The target, a DUF2262 domain-containing protein from Planctomycetia (possibly one domain of it): MSSNLTLTVRGHTVRVLDGHYTSEGKPTSAAEQFAEKIIAKLPTIKKFATQQLLETFNDVWAEDEVDELTPEQFAANLTSPKIVLADELGAASIYFSDSDMFGGHLIDVWINKGKIADASLQG

The starting nanobody: QVQLVESGGGLVQPGRSLRLSCAASGYTLSIFVNAWYRQAPGKQRELVASIRNLGSTNYADSVKGRFTISRDNGKNTVYLQMNSLKPEDTAVYYCNVGFEDYWGQGTQVTVSS

Computed backbone of the complex, before any changes:
């Protein structure tokens, strides 16, 4: 069951699921450090999502060649990141608005064991 | 339009296995999170298992070690292998393809002596 425990890192609100709080009900130091690393790597996270999803966007969702996006344009459309630290240490989802590229879905970048592992649509 | 067809449910004794299938048409499904949910009478629908674009999986604690989600990209089909079934697994099982309002009719799984 998810909790409503949060922390703020460099202006980002990070939702922290169960397992990441102290006996005082605050996020652990490890959770804060992990959130810091994720925030610092947001450009890399966006690049990964672009590498995984851009070709499909251009092949399936773009109506004409003029509507196709460059990697830079695709990455710029990944907005409003919402970070959710999962129960297991080192795991997290980063959700971006897709800026209607895929019809209004969330782009979910999955981190597992501290490494970027997946970029998927969900929604 | 995405169309989902679940199959493979049935009545089985505790300890037995079933394999559910969800065949999809209309879109290439691999970039979406694919999931199995279940709903027992009088309860909320709960996530059972999910599989992501590059194959990362997630499972509800109650099914870890017993259920396996998989996908066959050539058949555009997602599977749920359910081993060591328990009466508590009795439910209607639904597949979902990253769209909140797109669900199949579901397939009934009943585990009873």
């Amino acid at each position: 069951m998810s909790s409503n425990l949060t922390l703020t890192v460099r202006g980002h609100t990070v939702r922290v699921l169960d397992g990441h709080y102290t006996s005082e009900g605050k996020p652990t130091s490890a959770a804060e450090q992990f959130a810091e690393k994720i925030i610092a790597k947001l450009p890399t996270i966006k690049k990964f999502a672009t590498q995984q999803l851009l070709e499909t966007f251009n092949d399936v969702w773009a109506e004409d060649e003029v509507d196709e996006l460059t990697p830079e344009q695709f990455a710029a459309n990944l907005t409003s990141p919402k970070i959710v630290l999962a129960d297991e240490l080192g795991a997290a989802s980063i959700y971006f608005s897709d800026s209607d590229m895929f019809g209004g879905h969330l782009i979910d970048v999955w981190i597992n064991k501290g490494k970027i592992a997946d970029a998927s649509l969900q929604g | 339009q995405v169309q989902l067809v679940e199959s493979g449910g049935g009545l089985v004794q505790p300890g037995r296995s079933l394999r559910l299938s969800c065949a999809a048409s209309g879109y290439t499904l691999s970039i979406f999170v694919n999931a199995w949910y279940r709903q027992a009478p009088g309860k909320q629908r709960e996530l059972v298992a999910s599989i992501r674009n590059l194959g990362s999986t997630n499972y509800a604690d109650s099914v870890k070690g017993r259920f396996t989600i998989s996908r066959d990209n050539g058949k555009n089909t997602v599977y749920l292998q359910m081993n060591s079934l328990k009466p508590e697994d009795t439910a209607v099982y639904y597949c979902n393809v990253g769209f909140e309002d797109y669900w199949g009719q579901g397939t009934q799984v009943t585990v009873s002596s």

The site spans a helical patch (Phe48, Gln52, Leu53, Thr56, Val60, Trp61), strands carrying Asp108, Trp110 and Ala117 through Gln122, and loop residues including His105 and Gly123. Both chains are numbered sequentially, without an antibody numbering scheme. All structures and binding effects here are predictions, not experimental findings.

Is predicted binding lost with L54Y? The binder's Leu54, in CDR2, touches target Phe48 and Gln52, and its backbone hydrogen-bonds to Asp118. Yes, it declines sharply. The variant has no reliable pose, perhaps because the ring fits poorly where leucine sat.

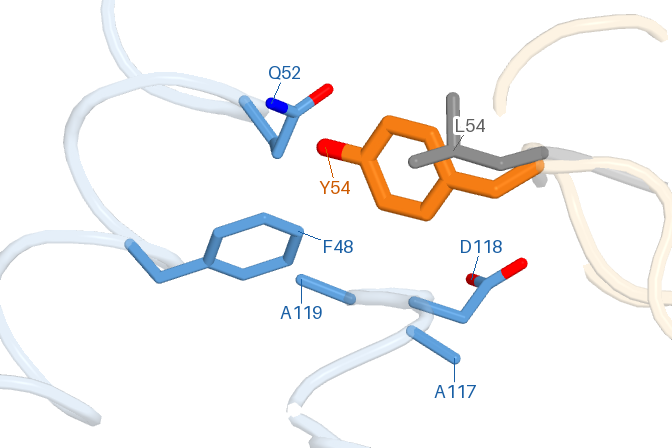
L54Y laid onto the earlier pose near target Phe48, Gln52 and Asp118, with the old side chain gray, the new one orange and target residues blue. Each close-up shows one of several predicted models, with close polar atoms joined by dashes; the discussion ignores those that don't recur across predictions.

True or false: L54R, replacing that same leucine beside target Phe48, leaves predicted binding about equal? False; it is far worse. Again no dependable pose emerges. Although target Asp118 is nearby, a long, charged side chain seems a poor stand-in for a compact hydrophobic one.

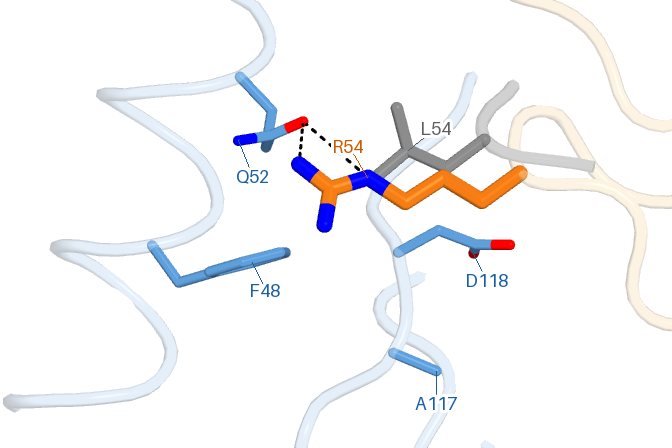
L54R with target Phe48, Gln52 and Asp118.

Would skipping T28P mean missing a better predicted binder? The binder's Thr28, in CDR1, has no steady target contact. Yes, the variant is predicted to bind better and becomes the incumbent. Pro28 and its neighbor Tyr27 both meet target Val60. Proline probably supplies a nonpolar surface for this helix and may also stiffen the loop.

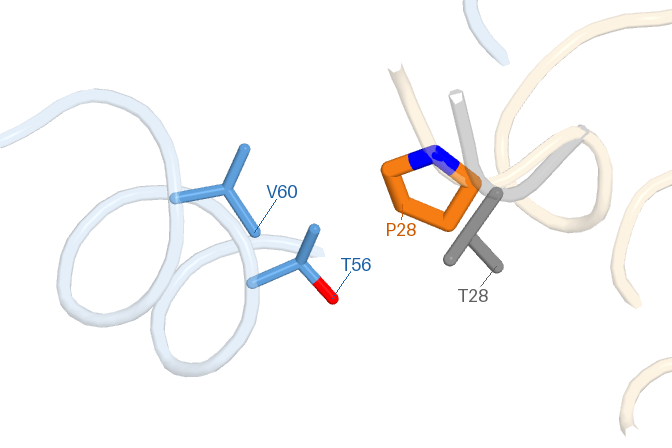
T28P with target Thr56 and Val60.

Briefly, what does V33I do to predicted binding? The binder's Val33, in CDR1, touches target Gln122 and shares a backbone hydrogen bond with Leu121. It improves it, and the substitution is carried forward. Ile33 keeps both contacts and reaches target Ser120, so its extra carbon plausibly fills space along the strand. Elsewhere, binder Pro28 gains Trp61, Arg52 adds a salt bridge to Asp118, Phe99 trades His105 for Gln122, and Tyr27 leaves Val60.

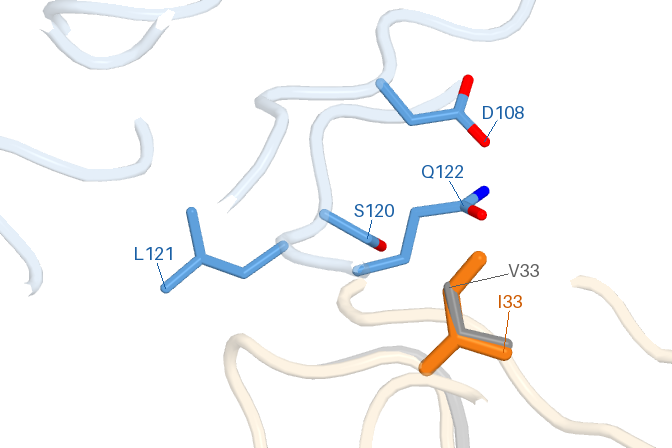
V33I with target Ser120, Leu121 and Gln122.

Does predicted binding suffer with L54N? The binder's Leu54 still lies against target Phe48, Gln52 and Asp118. Yes, it declines. Asn54 holds on to Asp118 and hydrogen-bonds to the backbone of Ala117, but loses Phe48 and Gln52. The new polar bond apparently cannot repay the lost packing.

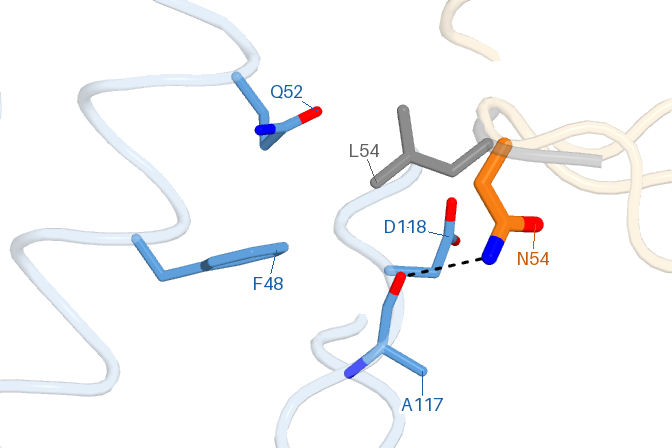
L54N with target Phe48, Gln52, Ala117 and Asp118.

Are the R52T variant and the incumbent predicted to bind about equally? The binder's Arg52, in CDR2, forms salt bridges with target Asp108 and Asp118 and rests against Trp110. No, the variant is far worse. Thr52 hydrogen-bonds to Asp118 but reaches neither Asp108 nor Trp110. A short, neutral side chain likely cannot serve this acidic patch.

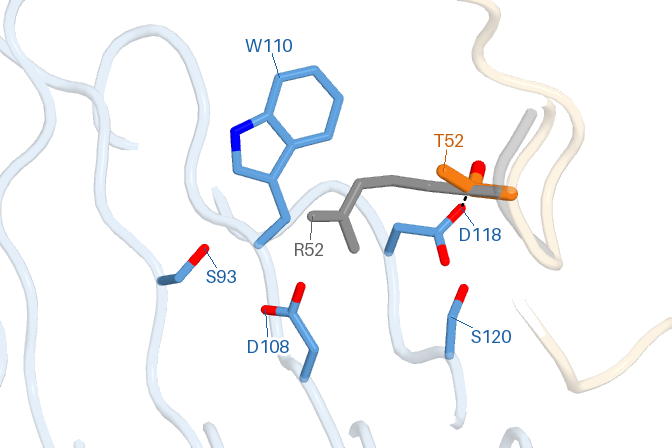
R52T with target Asp108, Trp110 and Asp118.

Would leaving out S56Y cost a better predicted binder? The binder's Ser56, in CDR2, makes no lasting contact with the target. Yes, predicted binding improves, making this design the incumbent. Tyr56 lies against target Trp110 and Ala117, probably covering nonpolar surface beyond serine's reach.

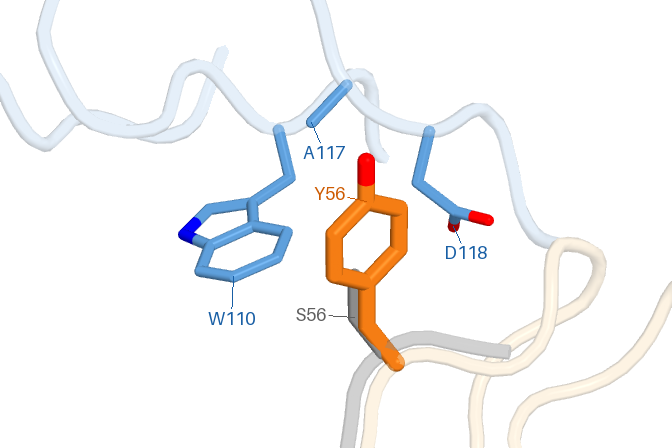
S56Y with target Trp110 and Ala117.

In short, how does F32D affect predicted binding? The binder's Phe32, in CDR1, nestles against target Trp61, His105 and Leu121. It impairs it severely. The variant cannot be placed with confidence. Aspartate removes the ring and brings charge to a largely hydrophobic patch, and either could be responsible.

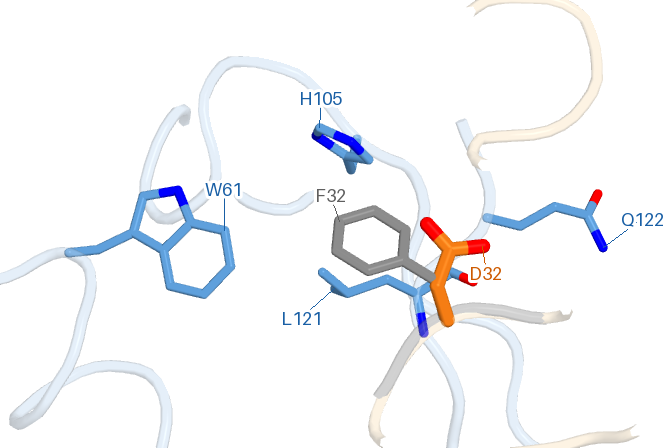
F32D with target Trp61, His105 and Leu121.

Is predicted binding lost with R52Y, which replaces the arginine spanning target Asp108, Asp118 and Trp110? Yes, it declines. Tyr52 touches only Asp118, while binder Tyr56 loses Ala117 and Leu54 regains Phe48, a contact absent from the incumbent. Bulk evidently does not replace the salt bridges.

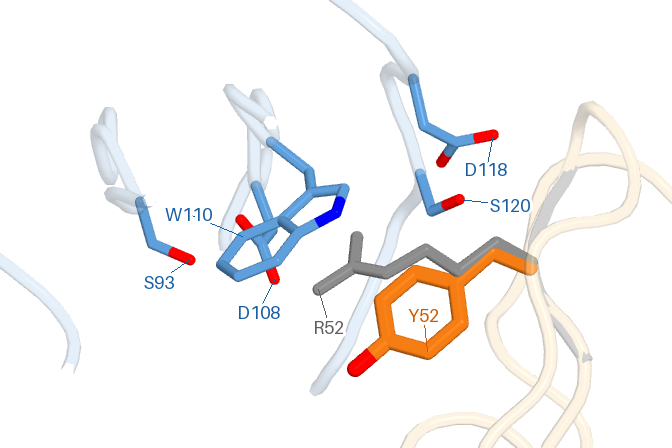
R52Y with target Asp108, Trp110 and Asp118.

True or false: the L54H variant matches the incumbent in predicted binding? In the incumbent, Leu54 touches target Gln52 and Asp118. False; the variant is worse. Yet His54 keeps both, adds hydrogen bonds to each and reaches Phe48. The contacts do not explain this result, though burying a polar ring may carry a cost.

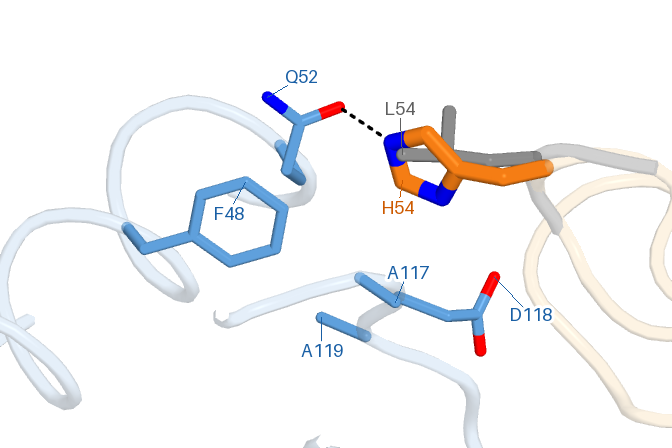
L54H with target Phe48, Gln52 and Asp118.

Would dropping R52G mean overlooking a better predicted binder? It removes the side chain that engages target Asp108, Asp118 and Trp110. No, predicted binding declines. Gly52 only grazes Asp118 and Ser120, and binder Ile33 loses Ser120. Binder Leu54 regains Phe48, while Gly55 and Tyr56 hydrogen-bond to Asp118 and Asn112, respectively. These gains may explain why glycine costs less than threonine, but the missing salt bridges probably outweigh them.

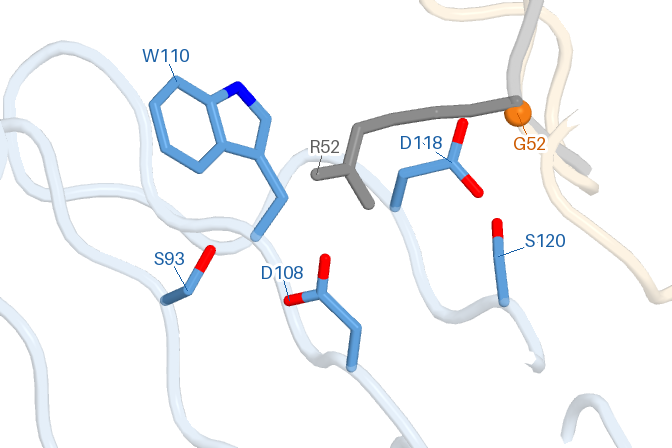
R52G with target Asp108, Trp110, Asp118 and Ser120.

Briefly, what does L54Y do to predicted binding in the present incumbent, where Leu54 meets target Gln52 and Asp118? It impairs it greatly, as before. This time there is a pose, in which Tyr54 retains Asp118 but loses Gln52. The ring seems unable to settle against the helix as leucine does.

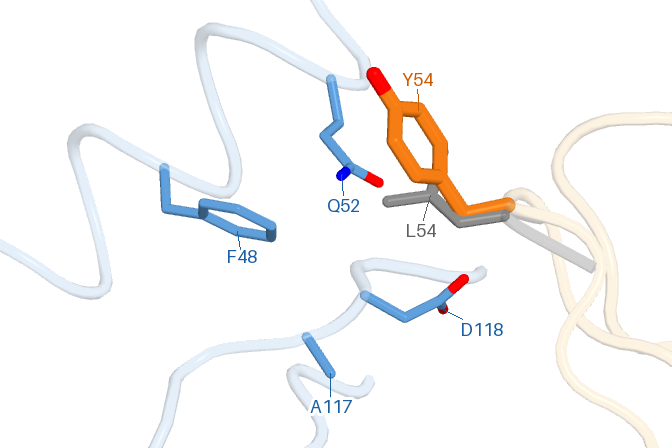
L54Y with target Phe48, Gln52 and Asp118.

Does Y56F cost any predicted binding? The binder's Tyr56 covers target Trp110 and Ala117. No, it is roughly preserved, and the incumbent keeps tyrosine. Phe56 makes the same contacts, suggesting that the ring does the work and the hydroxyl is dispensable.

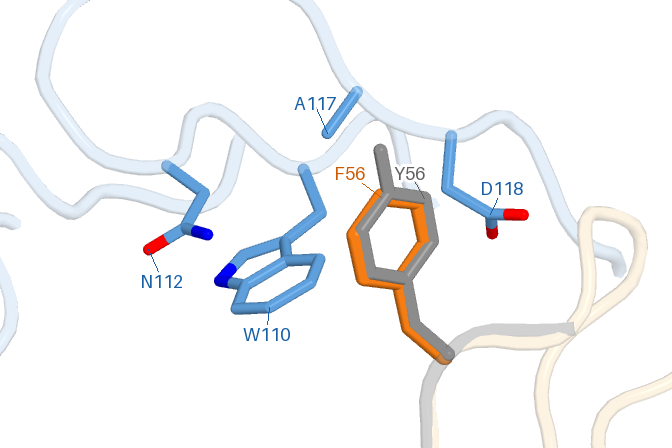
Y56F with target Trp110 and Ala117.

True or false: L54I, swapping the leucine against target Gln52 and Asp118 for its isomer, leaves predicted binding about equal? False; it is far worse. Ile54 keeps Asp118 but loses Gln52, and binder Glu100 loses its hydrogen bond to target His105. Since size and hydrophobicity hardly change, branching next to the backbone is the likely problem.

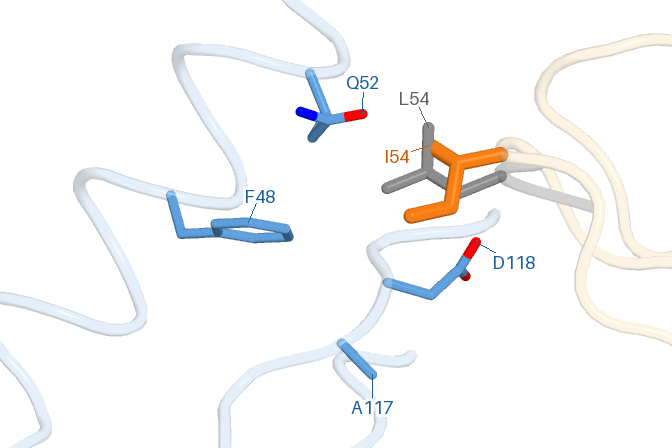
L54I with target Phe48, Gln52 and Asp118.

Would omitting L54V mean missing a better predicted binder? It shortens the same leucine, which meets target Gln52 and Asp118. No, predicted binding declines. Val54 also retains only Asp118, again suggesting that leucine's shape matters. The contacts do not show why valine costs less than isoleucine.

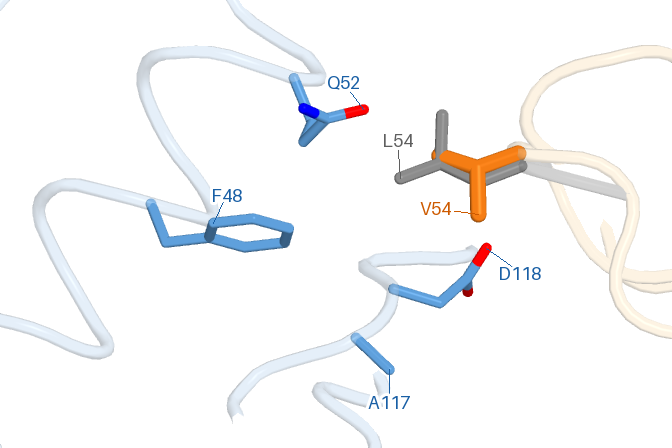
L54V with target Phe48, Gln52 and Asp118.

What is the predicted effect of Y56D, replacing the ring against target Trp110 and Ala117? Impairment. Asp56 merely brushes Trp110, Asn112 and Ala117, although binder Leu54 regains Phe48. Lost aromatic packing is the likely cause, perhaps compounded by negative charge near target Asp118.

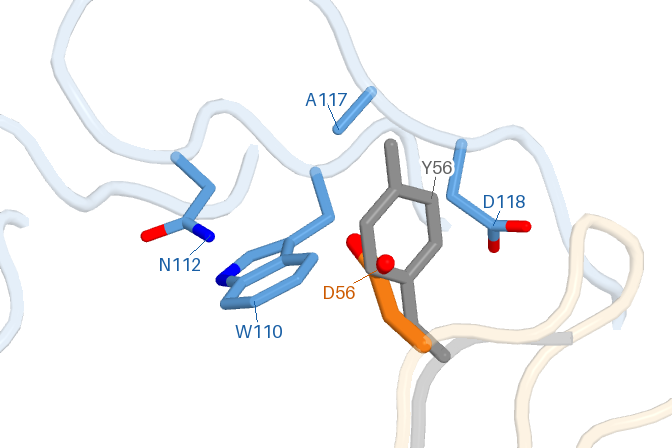
Y56D with target Trp110, Asn112, Ala117 and Asp118.

The best design carries T28P, V33I and S56Y. It has a confidently modelled interface and is predicted to bind far better than the starting nanobody.

Its sequence: QVQLVESGGGLVQPGRSLRLSCAASGYPLSIFINAWYRQAPGKQRELVASIRNLGYTNYADSVKGRFTISRDNGKNTVYLQMNSLKPEDTAVYYCNVGFEDYWGQGTQVTVSS

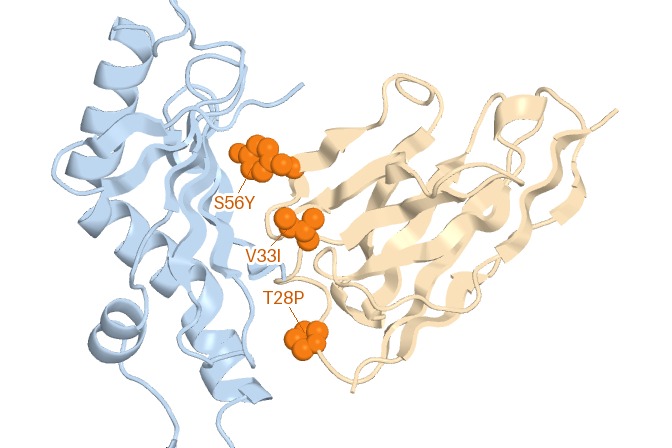
The final complex, with the target pale blue, the binder pale orange and side chains that differ from the start as orange spheres.

The predictions favor a binder that grips the target's Asp118 to Gly123 stretch through backbone hydrogen bonds, here from binder positions 31, 33, 53, 54 and 98, and surrounds them with well-fitted side chains. In CDR1, that means proline at 28 against target Val60 and Trp61, phenylalanine at 32 against Trp61, His105 and Leu121, and isoleucine at 33 along Ser120 and Gln122. In CDR2, it means arginine at 52 for target Asp108 and Asp118, leucine at 54 beside Gln52, and tyrosine or phenylalanine at 56 over Trp110 and Ala117.

They disfavor aspartate at binder positions 32 and 56, neutral replacements for Arg52, and every tested alternative to Leu54, whether aromatic, polar, charged or differently branched. On this target, the predicted gains come from extending nonpolar contact while keeping the salt bridges, and extra hydrogen bonds alone do not make a better design.